# Designing a minibinder against thioredoxin

Thioredoxin is a small redox protein that reduces disulfide bonds in other proteins through a pair of active-site cysteines.

Target sequence: MALQVTDANFEEEVLKCDLPSLVDFWAPWCGPCRAMGPVIDEMAQEYAGTVKIAKMNVDENPATPSKYGIRAIPTLILFKGGEVVEQITGAVSKSSIKEMLQSKAL

The binding site lay around the target's active-site stretch, W29, C30, G31 and P32. It also took in loop residues V58 and D59, helical P62, the loop from I70 to P74, and the segment from T89 to A91. The binder, 82 residues long, faced this surface with its first and third helices.

Starting binder sequence: GDDDEEDEAEIDAMLELYGGSLRAQLKQAGVDVDDEEIEERIKKGMKRLRDLADENSDKSLKDIKELVAEEFDKLYEAILKR

Folding the sequences together gives this model.
Amino acid sequence: MALQVTDANFEEEVLKCDLPSLVDFWAPWCGPCRAMGPVIDEMAQEYAGTVKIAKMNVDENPATPSKYGIRAIPTLILFKGGEVVEQITGAVSKSSIKEMLQSKAL
Amino acid sequence: GDDDEEDEAEIDAMLELYGGSLRAQLKQAGVDVDDEEIEERIKKGMKRLRDLADENSDKSLKDIKELVAEEFDKLYEAILKR
Repeated sequence: MALQVTDANFEEEVLKCDLPSLVDFWAPWCGPCRAMGPVIDEMAQEYAGTVKIAKMNVDENPATPSKYGIRAIPTLILFKGGEVVEQITGAVSKSSIKEMLQSKAL
Repeated sequence: GDDDEEDEAEIDAMLELYGGSLRAQLKQAGVDVDDEEIEERIKKGMKRLRDLADENSDKSLKDIKELVAEEFDKLYEAILKR
């Protein structure tokens, strides 16, 4: 299952992580986000040790989404070395996420 | 409570996110969000969410968020069905 990250632990778990980190910004009110959740969890296991895959609930964690200028969810942000490498707004397929990870993270 | 100013700022930030998310989700579902009728429905719905938060400003932040989130889901489905 993908790690749930918070405003309190985002720096330690994502920005200071030695692995590329993909963060799924979601909320319970977002239907497409709920549909993506199982896909993200599956990929967190597939990429264990290679890409850190995490989730953040934006209803409970308002500071980080604001800091990164997130204006819509679902949004995926790929972090590498503490920097944003790629940002995808809107629901995307598992294969699209895999292609992005191959080209930008690995 | 004494933190109403912080609560209001947090709700404002969330409502901005809701508005952007509504447009993005509708667009992805094939709705023409630039159509004049659709844009008006979006604006009216977002005003409804802001009014709901204001009408319930004496409730806890958690309660306000739950009310707005439930109403957002109804708004999205109502626009999508048309």

Every structure and binding outcome here is an in silico prediction, and none was measured. Each step made one substitution in the best design so far and was compared with that design.

## Helix 1 and the loops around the target's W29

Computationally, the binder carrying L17Q bound less favorably than the starting design. On helix 1, L17 had rested against the target's V58, I70, R71 and A72, whereas the variant could not be placed on the target with any certainty. This patch is largely nonpolar, and a glutamine amide probably paid a price for leaving water to enter it. Leucine stayed.

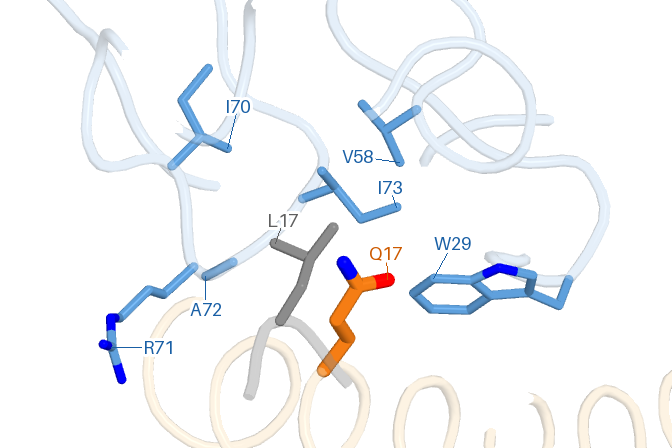
L17Q beside the target's W29, V58 and I70 to I73, with the old side chain in gray, the new one in orange and target residues in blue. These views use one predicted model apiece and draw its polar contacts as dashes; a bond that most other predictions lack is treated as absent in the text.

For the Y18H variant, the prediction was stronger binding, and it became the best design so far. The binder's Y18 had both lain against the target's W29 and hydrogen-bonded to it, while histidine kept only the packing in this model. A smaller ring may have fitted more easily beside the tryptophan, but the contacts alone did not explain the gain.

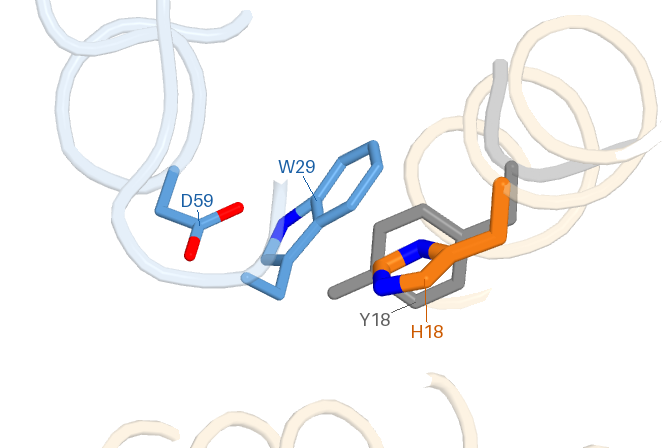
Y18H with the target's W29 and D59.

## Polar contacts and the target's T89 to A91 segment

Q28E was expected to leave binding about as it was. Q28, farther along helix 1, had hydrogen-bonded to the backbone of the target's A91, whereas glutamate only grazed P32, G90 and A91. Elsewhere, the binder's E16 gained a salt bridge to the target's R71, perhaps offsetting the lost bond. The substitution was not kept at this step.

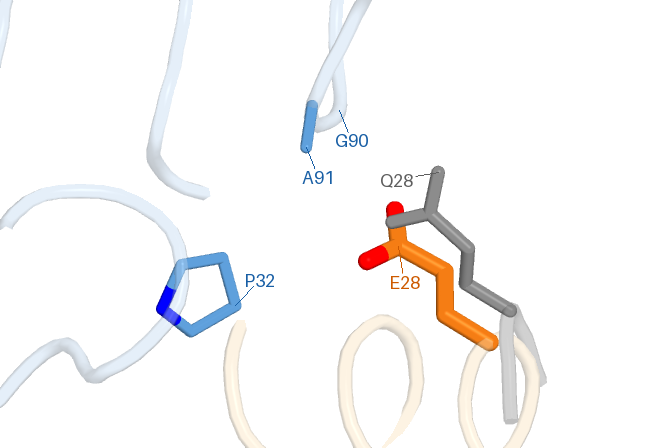
Q28E with the target's P32, G90 and A91.

In the computation, the K65R binder bound comparably to the best design so far. On helix 3, K65 had hydrogen-bonded to the backbone of the target's D59; arginine leaned against D59 without that bond. The salt bridge from the binder's E16 to the target's R71 appeared again. Either long, positive side chain seemed acceptable beside this acidic residue, and lysine was retained.

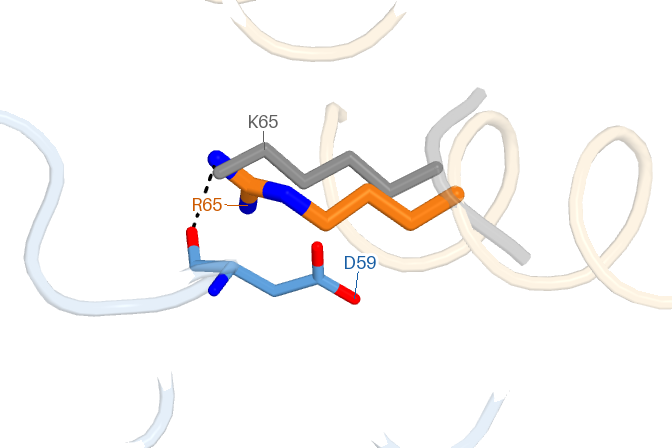
K65R with the target's D59.

With A24L, the modelled binding was stronger than that of the best design so far. The small alanine on helix 1 had scarcely reached the target's A72, but leucine settled against A72, T89 and G90. Alanine and glycine leave room for a partner's side chain, and leucine probably filled that space and shielded nonpolar surface from water. A24L was carried forward alongside Y18H.

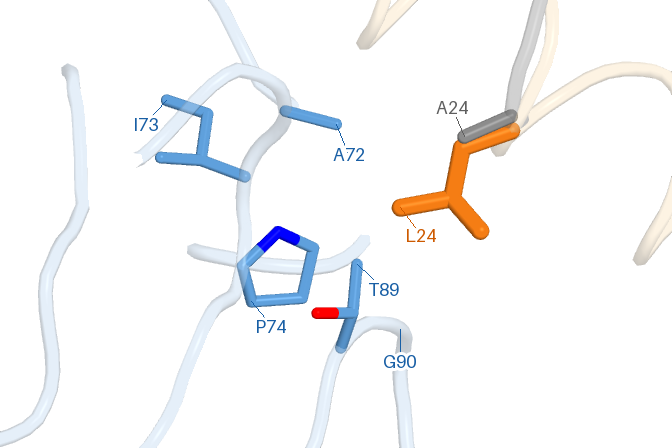
A24L with the target's A72, I73, P74, T89 and G90.

E16D was predicted to make little difference and was set aside. In this background, the binder's E16 on helix 1 only brushed the target's R71, as did aspartate. Shortening the side chain kept its charge and apparently gave up little.

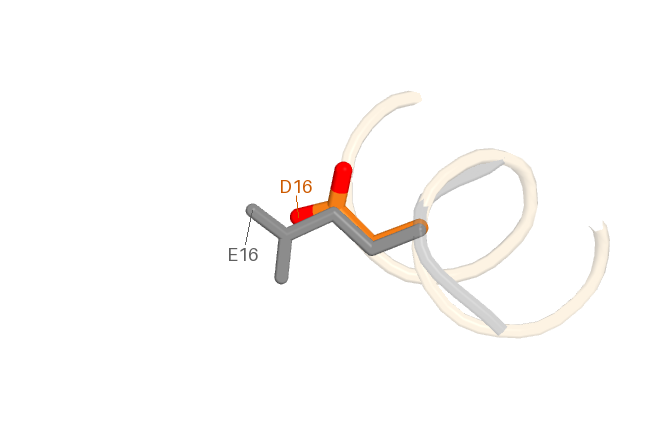
E16D on the binder, with no target residue near enough to be drawn.

## Helix 3 at the target's W29, and helix 1 at A91

Computationally, the binder carrying F72E bound about as well as the best design so far. The binder's F72 on helix 3 had lain against the target's W29, which glutamate hardly reached, and the binder's L24 also lost contact with the target's A72. That an aromatic ring could give way to a charge suggested that its packing contributed little here. Phenylalanine nevertheless remained.

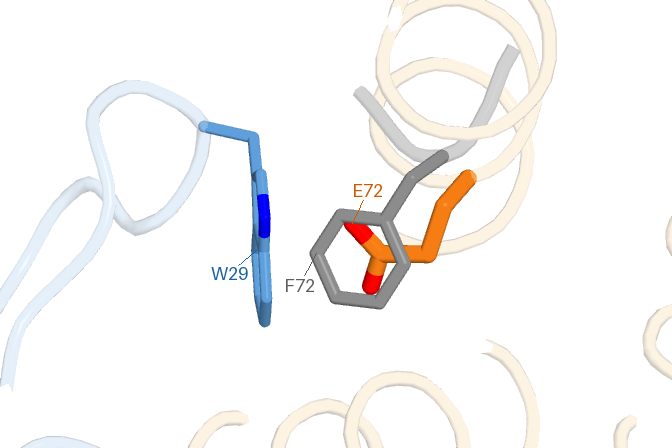
The binder's F72E substitution with the target's W29.

For Q28E, now made in the design containing A24L, the expected binding was stronger, and the substitution was kept. Glutamine had packed against the target's G90 and A91 and hydrogen-bonded to the A91 backbone; glutamate retained the bond without the packing. A carboxylate is a good acceptor for a backbone NH, and L24, one helical turn away, may have helped position it. That remains an inference, but the same substitution had been neutral earlier, so its predicted value depended on its surroundings.

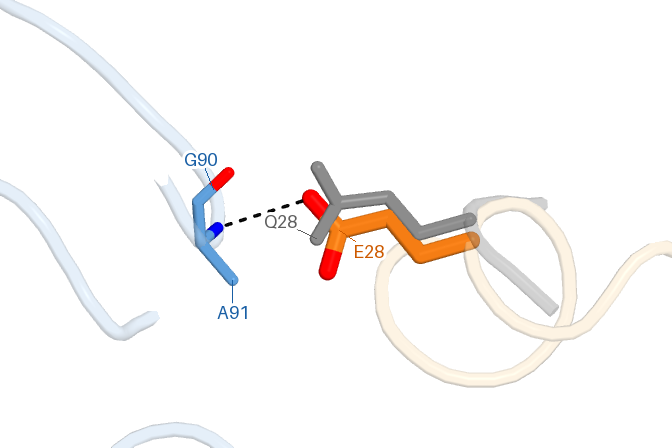
Q28E with the target's G90 and A91.

D73I was expected to improve binding greatly. The binder's D73 on helix 3 had made only glancing contact with the target's W29, whereas isoleucine packed against it. A charged carboxylate is a poor cover for a broad indole ring, so the gain plausibly came from putting a hydrophobic side chain in its place. The best design so far now carried Y18H+A24L+Q28E+D73I.

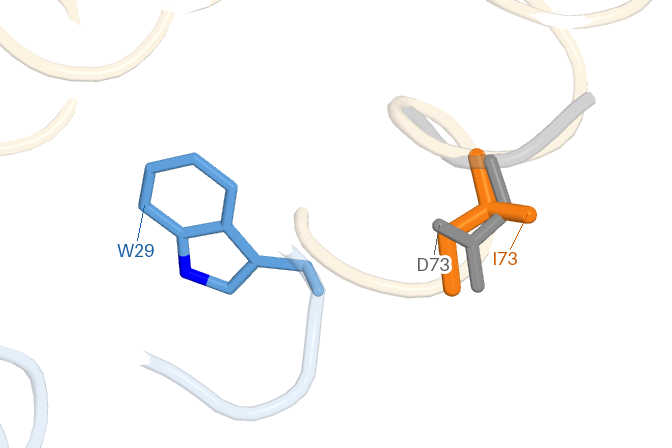
The binder's D73I substitution with the target's W29.

In the model, the Y76D binder bound less favorably than the best design so far. Neither tyrosine nor aspartate at this helix 3 position kept a consistent contact with the target. However, the binder's H18, which by then hydrogen-bonded to the target's W29, lost that bond. The effect was probably indirect, with tyrosine supporting the binder's own structure near the interface, and Y76 was retained.

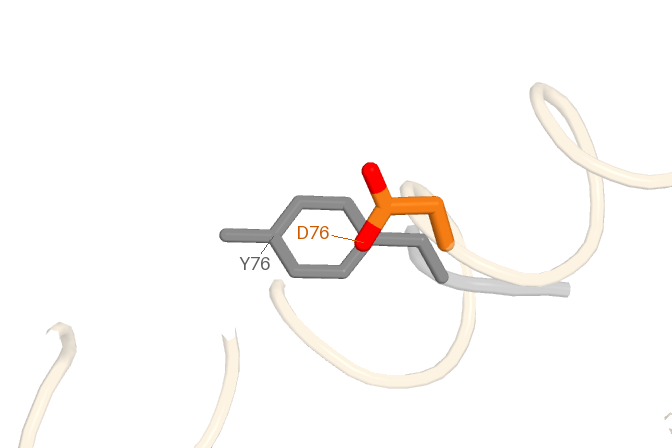
Y76D on the binder, with no target residue close enough to appear.

For the F72Y variant, predicted binding was on par with the best design so far, so it was not adopted. Tyrosine lay against the target's W29 just as phenylalanine had, and the binder's Q25 gained a hydrogen bond to the backbone of the target's I73. Together with F72E, this suggested a tolerant position, and showed that an extra hydrogen bond need not raise predicted affinity.

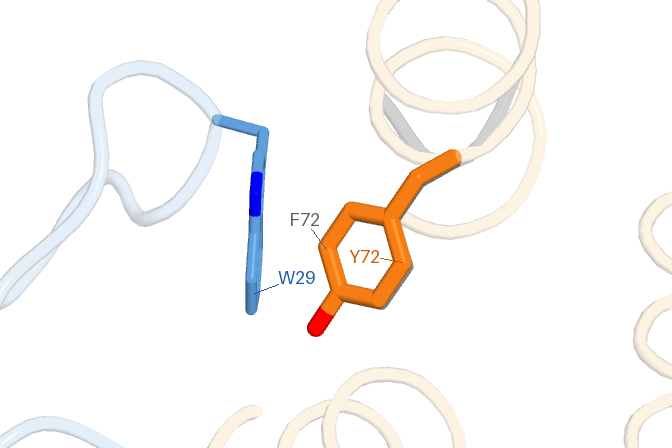
The binder's F72Y substitution with the target's W29.

## Helix 1 along the target's I70 to I73 loop and P62

S21Y was predicted to weaken binding sharply and was discarded. The binder's S21 had nestled against the target's W29 while hydrogen-bonding to the backbone of the target's I73. With tyrosine, no reliable bound arrangement emerged. Serine can reach a backbone from very close range, and a bulky ring probably could not fit into the same space.

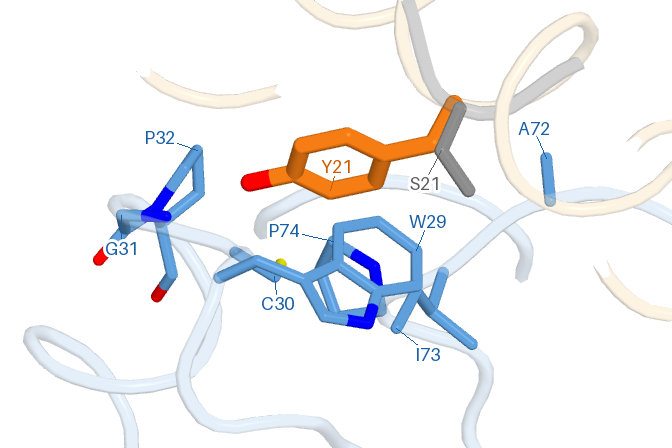
S21Y, overlaid on the earlier design's pose, with the target's W29 to P32 and A72 to P74.

Computationally, the binder carrying L17T bound less well than the best design so far. Leucine had by now been touching the target's W29, V58, I70, R71 and A72, but threonine reached only R71. The binder's E16 came to lean on R71, while its L24 lost contact with the target's A72 and its E28 with G90. Threonine was probably too short and polar to fill the patch, loosening contacts farther along the helix. It was not kept.

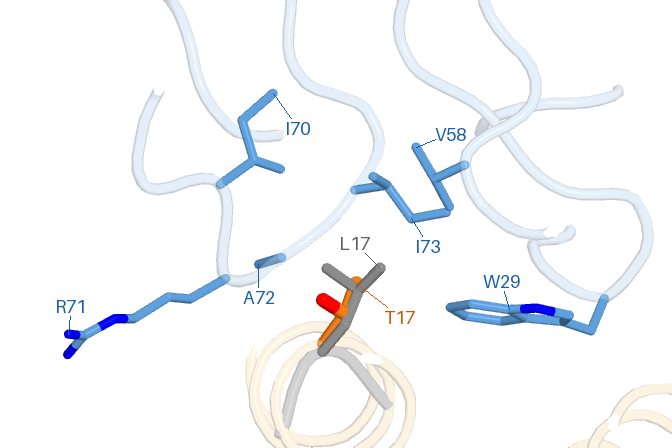
L17T with the target's W29, V58 and I70 to I73.

For E16D in this background, the expectation was again essentially unchanged binding. This time the binder's E16 had formed a salt bridge with the target's R71, which the shorter aspartate only skimmed. The bridge apparently added little, as is common for charge pairs exposed to water. Glutamate stayed.

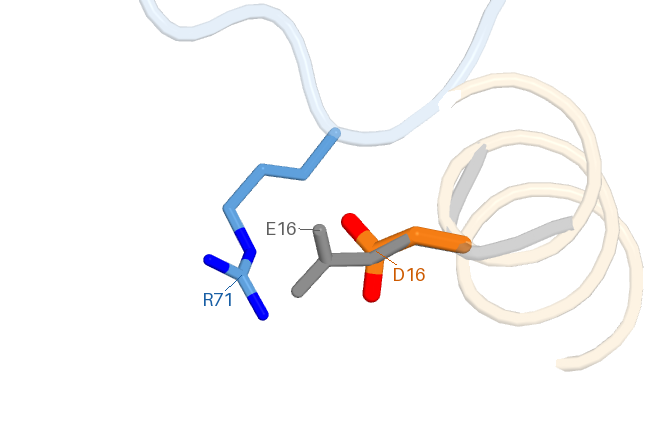
E16D with the target's R71.

E10V was expected to weaken binding and was dropped. Early in helix 1, the binder's E10 had rested against the target's P62, while valine made no lasting contact with the target. Glutamate's methylene groups can lie against a proline ring, and valine probably lacked the reach despite being more hydrophobic. Its lower preference for helices may also have mattered.

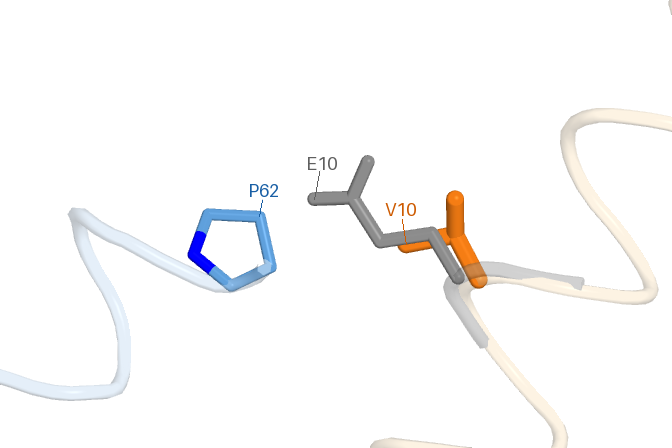
E10V with the target's P62.

In the computation, the L17W binder bound far less favorably than the best design so far and was rejected. Tryptophan kept leucine's contacts with the target's V58, I70 and R71 and reached its P65, but lost W29 and A72. The binder's H18 also lost its hydrogen bond to the target's W29. The large ring probably disturbed the fit; taken with glutamine and threonine, it suggested that both size and nonpolar character mattered at position 17.

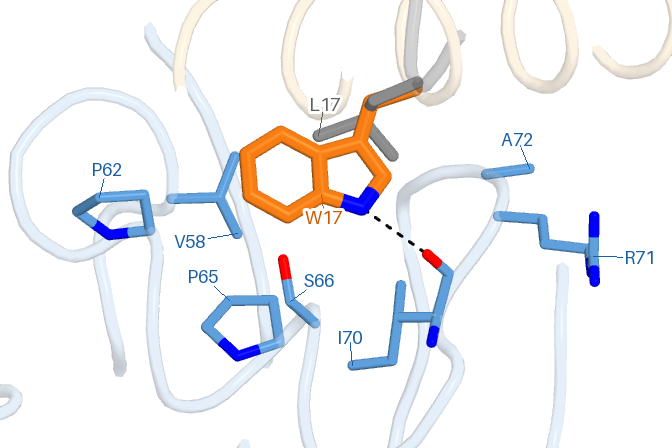
L17W with the target's V58, P62, P65, S66, I70, R71 and A72.

## The interface as a whole

The best design overall carried Y18H+A24L+Q28E+D73I. It was predicted to bind far better than the starting design, with a confidently modelled interface.

Final binder sequence: GDDDEEDEAEIDAMLELHGGSLRLQLKEAGVDVDDEEIEERIKKGMKRLRDLADENSDKSLKDIKELVAEEFIKLYEAILKR

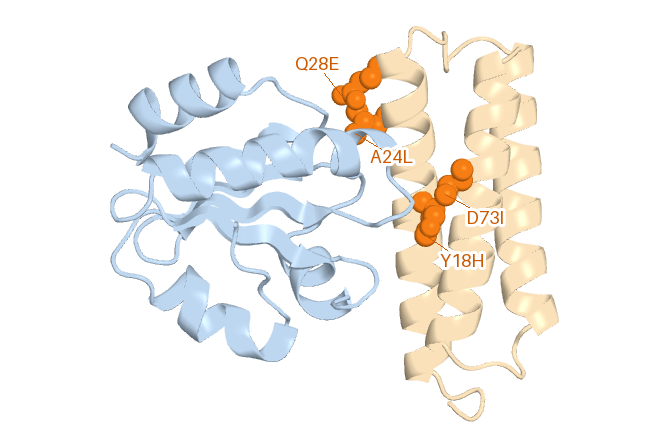
The whole final complex, with the target in pale blue, the binder in pale orange and the side chains that differ from the start as orange spheres.

The predictions favored surrounding the target's W29 with a hydrophobic isoleucine at binder position 73 and a compact histidine ring at 18. On helix 1, they favored leucine at 17 for the target's V58 and I70 to A72 patch, a small serine at 21 to reach the target's I73 backbone, and leucine at 24 against its A72 and G90. With that leucine present, glutamate at binder position 28 suited the target's A91 backbone. The binder's E10 and Y76 were worth keeping, while its positions 16, 65 and 72 tolerated the alternatives tried.

The predictions argued against polar or oversized side chains at binder position 17, a bulky ring at 21, valine at 10, and aspartate at 73 or 76. Overall, they favored well-sized nonpolar packing, supported by hydrogen bonds to the target's backbone.